Antibody variants against a DUF1508 domain-containing protein

The target is a DUF1508 domain-containing protein from Gammaproteobacteria: MAATFELKTTPEQQFHFTLVDTDGIDLLIGGEYPSRQEAEQAISEVRTGSLMGHLIAAGKVPAGDSFFVIKNGGGEIIAKSQLFSSQMEFDSSLHQVKDNACVAEITDLTTGS

The starting binder is an antibody Fv: VH: QVQLQESGPGLVKPSETLSLTCTVSGFSMRNIDFHWVRQAPGKGLEWLGVIYGNGTTTYNTPFTSRLTISVDTSKNQFSLKLSSVTAADTAVYYCARSFISPIDHWGQGTLVTVSS VL: EIVLTQSPDFQSVTPKEKVTITCRASQSVDTNLHWYQQKPDQSPKLLIKHASRLASGIPSRFSGSGSGTDFTLTINSLEAEDAATYYCQQDYDYPYTFGQGTKLEIK

Folding the sequences together gives this model.
Amino acid sequence: MAATFELKTTPEQQFHFTLVDTDGIDLLIGGEYPSRQEAEQAISEVRTGSLMGHLIAAGKVPAGDSFFVIKNGGGEIIAKSQLFSSQMEFDSSLHQVKDNACVAEITDLTTGS
Amino acid sequence: QVQLQESGPGLVKPSETLSLTCTVSGFSMRNIDFHWVRQAPGKGLEWLGVIYGNGTTTYNTPFTSRLTISVDTSKNQFSLKLSSVTAADTAVYYCARSFISPIDHWGQGTLVTVSS
Amino acid sequence: EIVLTQSPDFQSVTPKEKVTITCRASQSVDTNLHWYQQKPDQSPKLLIKHASRLASGIPSRFSGSGSGTDFTLTINSLEAEDAATYYCQQDYDYPYTFGQGTKLEIK
């Protein structure tokens, strides 16, 4: 309801996903995957990781902008937020991810017919 | 095909600005991080910096006062400017990309020689 | 900044032998440690991502292991085409850093 996974293809025929809010803002950015199944597995891992505090990590770039990542059980980063220059935006985005990623539906944007 | 290609002058005089452009093709620049890495002749790899999708940059510590990385999405390009060069800046310069982690594609590299 | 120290710096190796290259980080990088191969006069090529995952198109004779501070790249049956310099690289924290490299020669 408040957020949706969008599954897309790249020009190189790979699959990638983003978690987007109702305004179309990217809350989480996934990687590129050679198959739909791998992309959907990564989405499943994001859903699980968003519920587990030890799988969420925060960081800052030297300029002071903040971000967060979701890791899988093996410690691999599988999704990354945008950079935030405001703590309020960071906190709001992280809160939305924690609340919504586990229940967000997948909108399949890979079909071109 | 994901492709990155460096271009720019191969010879730069001391104290001047080294300026390079990386032209990308085969992928959307959206949500991609773009890096510059260099390698002095016979030496190892040195990460110079990155520009993120929001235009924010992070530079390796020795370069913070001399390095500028910028992007022009309308031209499918990102660029490097390194000011006040010396012979120590002679190297092969690589552009590269990452989509989250790690750096997964590199340009072929271009040699820049700093000499009078 | 995180310093990556590779061992050995150089190794001359007979084909079909097993080769082990180590990378030690000055502080934990979790599994944000990647391996690159650089053949003479070529750009680096991603071999292993996230300590142990083989990159697309890389032969199965390459493998990686480790987490935290101690990492290993293994080539289980060296081929002549594997003559190259190998770098570890971390993207756990800024600035990103590379190991000093390990040069492998065949003969």

The site mixes hydrophobic and charged surface. The antibody rests against target Ile29, Val61, Pro62, Ile77 and Leu83, and forms salt bridges with target Asp26, Glu32, Glu76 and Lys80. Binder residues are marked VH or VL, and numbering runs sequentially along each chain.

All structures and outcomes here are computed, and none has been checked by experiment. Each variant is built on the current lead, initially the starting antibody, and compared with it.

1. Does VH N54D make the antibody stickier? Result: No, it is predicted to be far less sticky. VH Asn54, in CDR-H2, lies against target Leu83, and with aspartate there the model finds no reliable binding pose. The side chains are similar in size, so the likely problem is a charge beside a hydrophobic residue.

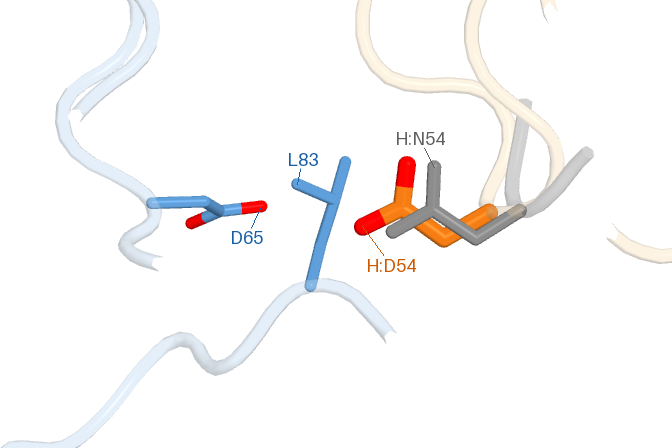
VH N54D near target Asp65 and Leu83, with the old side chain gray, the new one orange and target residues blue. These views use one predicted model apiece and draw its polar contacts as dashes; a bond that most other predictions lack is treated as absent in the text.

2. Is the combination of VH F27Y, VH D33K and VL R53Y affinity-enhancing, reducing or neutral? Result: Strongly affinity-reducing, by prediction. VH Phe27 has no stable contact, but VH Asp33 pairs with target Lys80, and VL Arg53 with target Glu76. The variant has no dependable pose. Setting lysine against lysine and removing the arginine's charge could both hurt, though the effects cannot be separated.

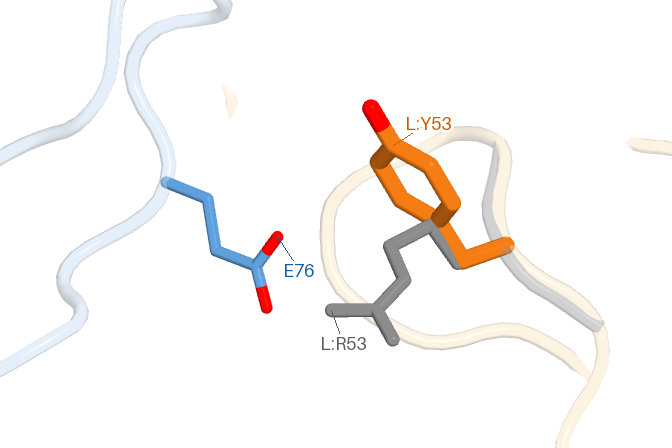
VL R53Y beside target Glu76, overlaid on the earlier design's pose.

3. Do VH Y52L and VL Y94W disrupt association with the target? Result: Yes, modelled association is severely disrupted. VH Tyr52 in CDR-H2 covers target Val61 and Leu83, while VL Tyr94 in CDR-L3 meets target Pro62. After the edits, the antibody cannot be placed with confidence. Shrinking one side chain and enlarging the other may spoil the fit to this patch.

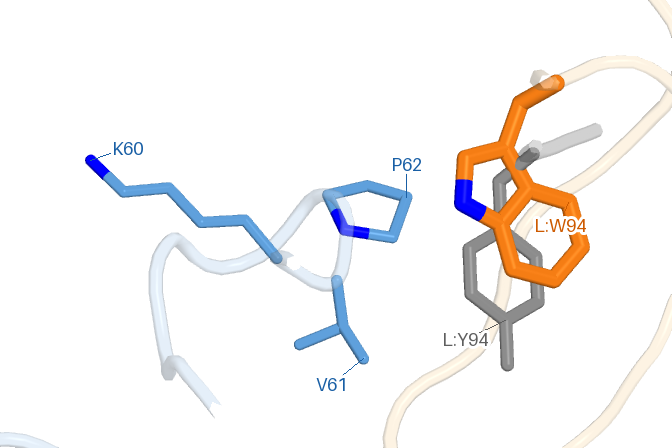
VL Y94W with target Lys60, Val61 and Pro62.

4. Do VH T57Y, VH F99H and VL N32I give a better, worse or equivalent binder? Result: A far better predicted binder. In CDR-H3, VH His99 keeps phenylalanine's contacts with target Ile29, Gly31 and Glu32, and trades packing against Gly30 for His16. VL Ile32 reaches target Ile77, where asparagine had no steady partner, and VH position 57 only grazes target Ala63 before and after. VL Tyr94 also gains contact with target Val61. No single edit can take the credit, and all three enter the current lead.

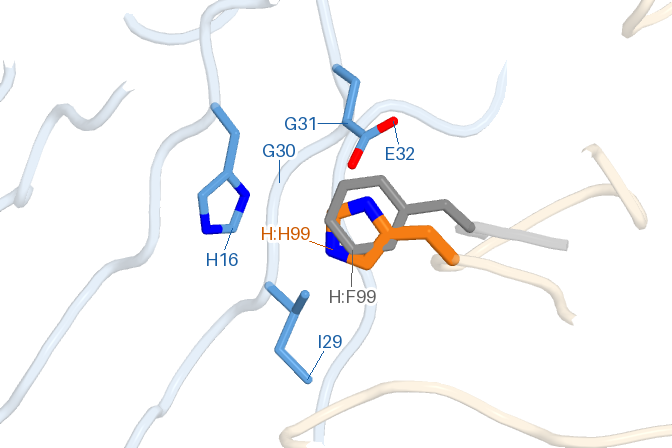
VH F99H with target His16, Ile29, Gly30, Gly31 and Glu32.

5. Do VH G53S and VL R53T favour or disfavour binding? Result: They favour predicted binding, and both are carried forward. VH position 53 makes no lasting contact either way. In CDR-L2, VL Thr53 still touches target Glu76 but gives up arginine's salt bridges to target Glu38 and Glu76. Meanwhile VL Thr31 settles against target Gly75. The light chain may sit more comfortably, but the contacts do not fully explain the gain.

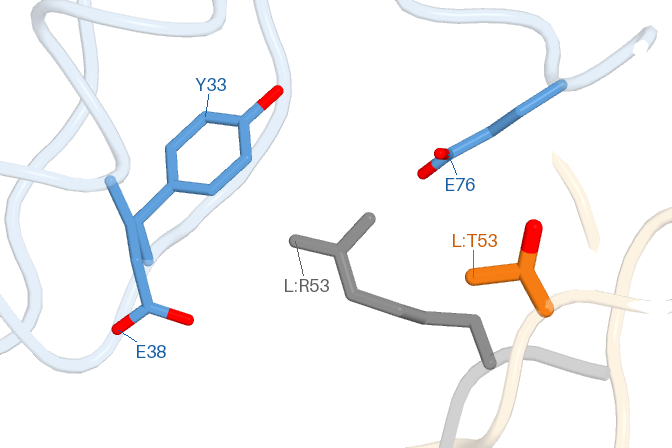
VL R53T with target Tyr33, Glu38 and Glu76.

6. Do VH N54V and VH I100V make the antibody stickier? Result: No, it is expected to be much less sticky. VH Val54 loses asparagine's contact with target Leu83, although VH Thr56 now touches that residue. In CDR-H3, VH Ile100 nestles among target Ile29, Ile77, Ile78 and Lys80, whereas the shorter valine keeps only Ile29 and Lys80. Either loss of packing could matter.

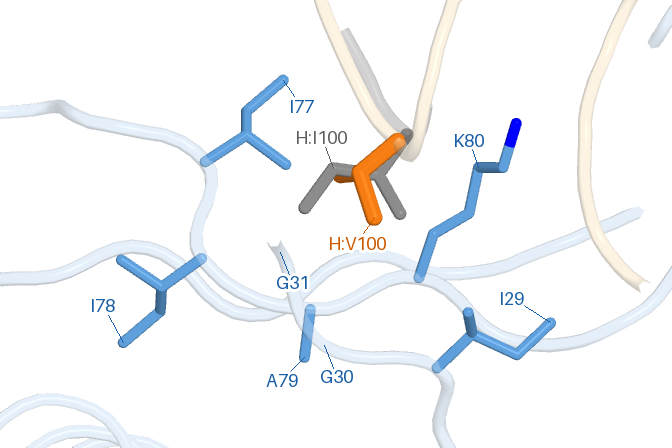
VH I100V with target Ile29 to Gly31 and Ile77 to Lys80.

7. How do VH Y52I, VH N54R and VH I100T together affect affinity? Result: They sharply reduce predicted affinity. The original residues cover target Val61 and Leu83 and the patch around target Ile29, and the variant has no trustworthy pose. Removing a ring, adding a charge and introducing a hydroxyl may each suit these largely nonpolar surfaces poorly.

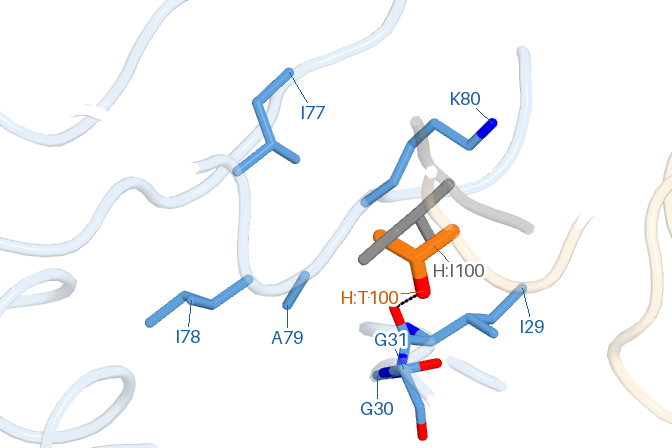
VH I100T with target residues including Ile29, Ile77, Ile78 and Lys80.

8. Do VL K49R and VL T53H disrupt association? Result: No, predicted association is about the same. At VL framework position 49, arginine preserves lysine's salt bridge to target Glu76. VL His53 keeps threonine's contact with that glutamate and adds target Gly74, while VH His99 loses a hydrogen bond that it makes to the target Gly30 backbone in the current lead. These small changes may cancel, and neither edit is kept.

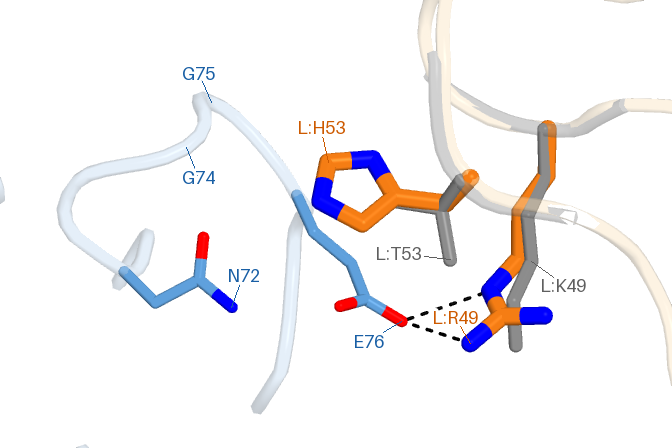
VL T53H and VL K49R with target Asn72, Gly74, Gly75 and Glu76.

9. Is the binder better, worse or equivalent with VH G26R, VH I100T and VL K49D? Result: Far worse, as modelled. VH Gly26 only brushes target Glu12, but VH Ile100 sits in the hydrophobic patch and VL Lys49 pairs with target Glu76. No convincing pose remains. An aspartate facing that glutamate could be repelled, and threonine probably fills the patch less well.

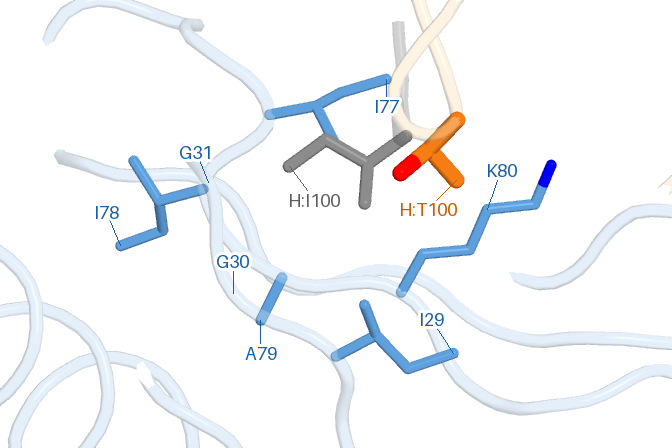
VH I100T near target Ile29, Ile77 and Lys80, overlaid on the earlier design's pose.

10. Do VL I32W and VL Y94R favour or disfavour binding? Result: They strongly disfavour computed binding. VL Ile32 in CDR-L1 touches target Ile77, and VL Tyr94 lies against target Val61 and Pro62. The variant's placement is uncertain. Tryptophan may be too bulky, or arginine too polar for its nonpolar neighbours.

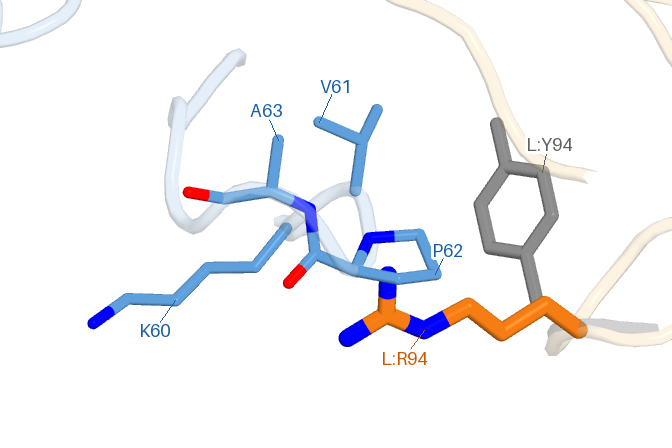
VL Y94R with target Lys60 to Ala63, overlaid on the earlier design's pose.

11. Do VH R30F, VH I100T and VL H50N make the antibody stickier? Result: No, the prediction is far less sticky. In the current lead, VH Arg30 forms a salt bridge with target Asp26, VH Ile100 occupies its hydrophobic patch, and VL His50 leans on target Glu76 and Ile77. The variant cannot be docked reliably, plausibly because it sacrifices both a charge pair and packing.

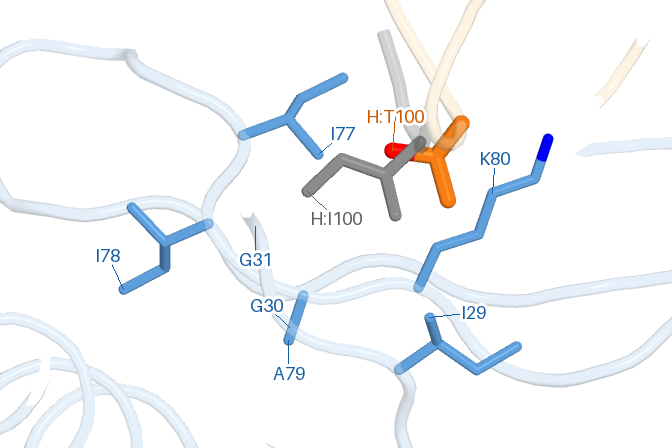
VH I100T beside target Ile29 to Gly31 and Ile77 to Lys80, placed in the earlier design's pose.

12. Are VH G26Y, VH D33H and VH I100Y together affinity-enhancing, reducing or neutral? Result: Heavily affinity-reducing in the model. No firm pose emerges. Histidine cannot reproduce the VH Asp33 salt bridge to target Lys80, and tyrosine may crowd the space VH Ile100 fills beside that lysine. VH Gly26 merely skims target Glu12, though replacing a glycine could strain the loop.

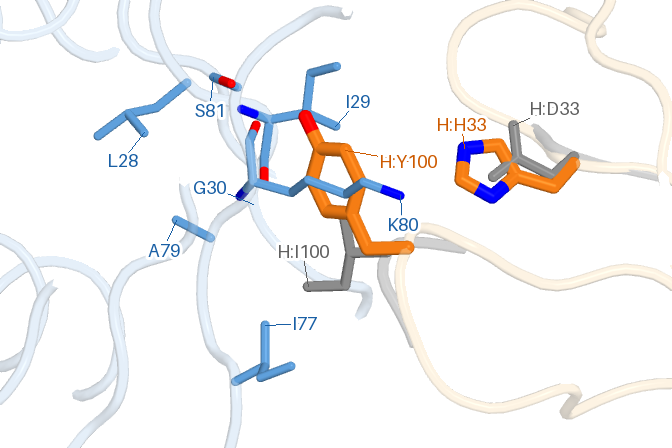
VH I100Y and VH D33H near target Ile29, Ile77 and Lys80, overlaid on the earlier design's pose.

13. Do VH N31S, VH R97W and VL S52P disrupt association? Result: Yes, predicted association suffers greatly. VH Ser31 retains asparagine's hydrogen bond to target Asp26 and its contact with target Ile29. VH Trp97, however, loses arginine's salt bridge to target Glu32, and VL Pro52 loses a faint touch on target Gly74. The VH His99 hydrogen bond and the VL Thr31 contact with target Gly75 also disappear. New packing, by VH Phe27 on target Thr10 and Pro11 and by VH Thr56 on target Leu83, apparently cannot compensate.

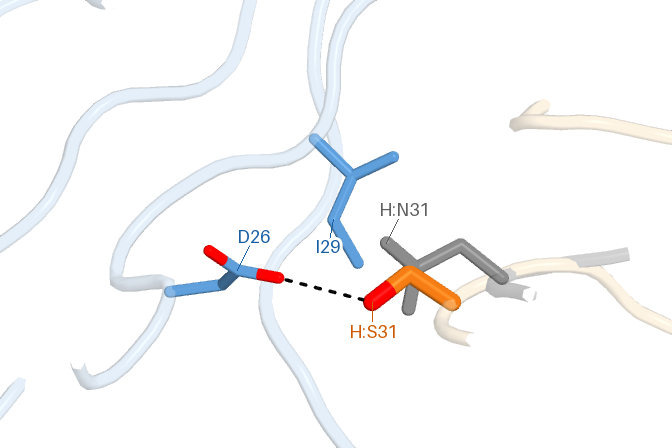
VH N31S with target Asp26 and Ile29.

14. Does VH Y52R give a better, worse or equivalent binder? Result: A much worse binder, by prediction. Replacing the ring that covers target Val61 and Leu83 is enough to leave no credible pose. Leucine and isoleucine here also fare badly, albeit alongside other edits, which suggests that tyrosine's shape matters as well as its hydrophobic surface.

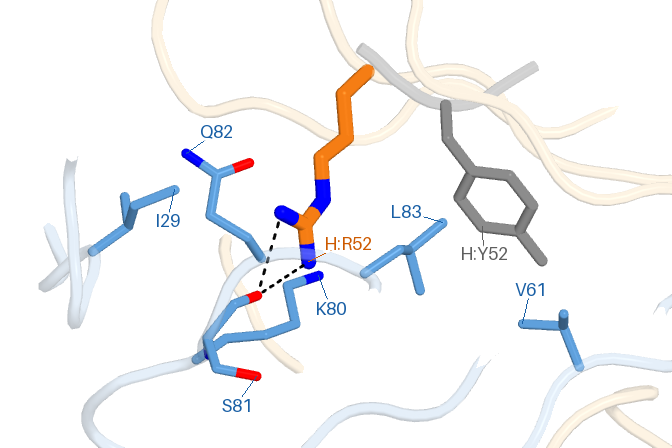
VH Y52R with target Ile29, Val61 and Lys80 to Leu83.

15. Does VL I32N favour or disfavour binding? Result: It is predicted to do neither, and isoleucine stays. The restored asparagine only grazes target Ile77, against which isoleucine packs. That contact seems to add little, so the gain in variant 4 probably owes more to its VH edits.

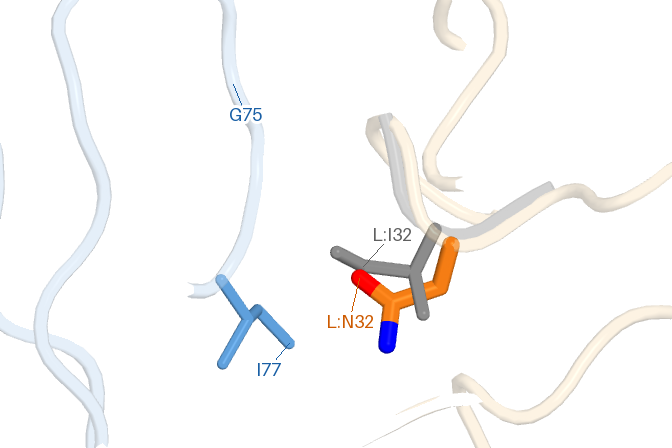
VL I32N with target Gly75 and Ile77.

16. Does VH H99L make the antibody stickier? Result: Yes, it is predicted to be stickier, and the edit is kept. Leucine retains contact with target Ile29, Gly31 and Glu32 and reaches target His16, which histidine no longer touches in the current lead. The hydrogen bond to the target Gly30 backbone goes, while VH Gln1 gains contact with target Glu12. A branched nonpolar side chain may fit this surface better than either ring tried.

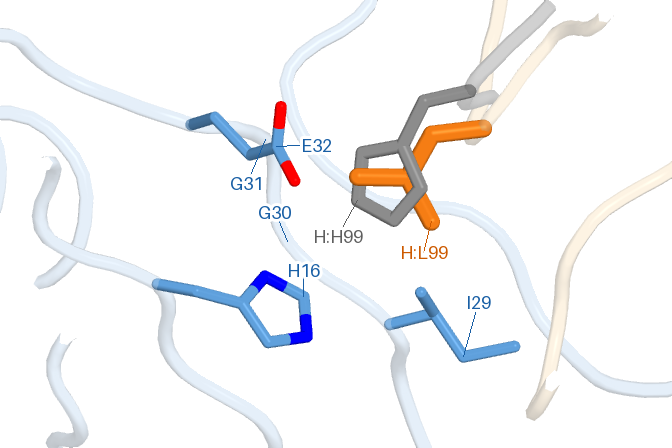
VH H99L with target His16 and Ile29 to Glu32.

Variant 16 is the best design overall, with a confidently modelled interface and far better predicted binding than the start. It carries VH G53S, T57Y and F99L, plus VL N32I and R53T: VH: QVQLQESGPGLVKPSETLSLTCTVSGFSMRNIDFHWVRQAPGKGLEWLGVIYSNGTYTYNTPFTSRLTISVDTSKNQFSLKLSSVTAADTAVYYCARSLISPIDHWGQGTLVTVSS VL: EIVLTQSPDFQSVTPKEKVTITCRASQSVDTILHWYQQKPDQSPKLLIKHASTLASGIPSRFSGSGSGTDFTLTINSLEAEDAATYYCQQDYDYPYTFGQGTKLEIK

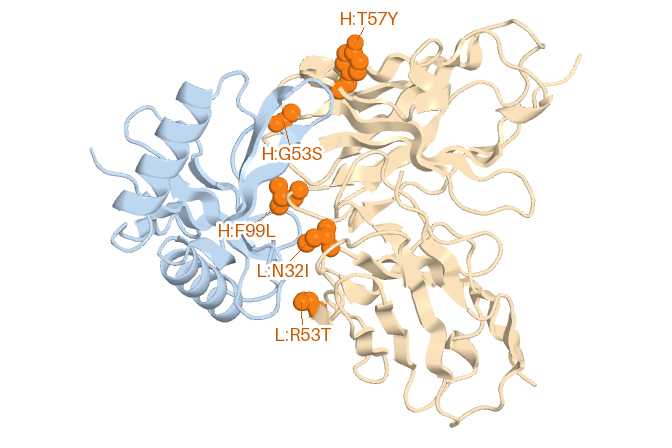
The final complex, with the target pale blue, the binder pale orange and side chains that differ from the start as orange spheres.

For this target, the predictions favour closely fitted nonpolar packing. That means leucine at VH 99 and isoleucine at VH 100 around target Ile29, with VH Tyr52 and neutral VH Asn54 beside target Leu83. Single edits support the choices at VH 52, 54 and 99, whereas support for VH Ile100, and for VL Tyr94 against target Val61 and Pro62, comes from combined edits.

Combined edits also point to keeping complementary charges: VH Arg30 with target Asp26, VH Asp33 with target Lys80, VH Arg97 with target Glu32, and lysine or arginine at VL 49 with target Glu76. VL 32 accepts isoleucine or asparagine, and VL 53 needs no salt bridge. The predictions argue against reversing the paired charges, putting charged side chains beside target Val61 and Leu83, or making VH 100 smaller, bulkier or more polar.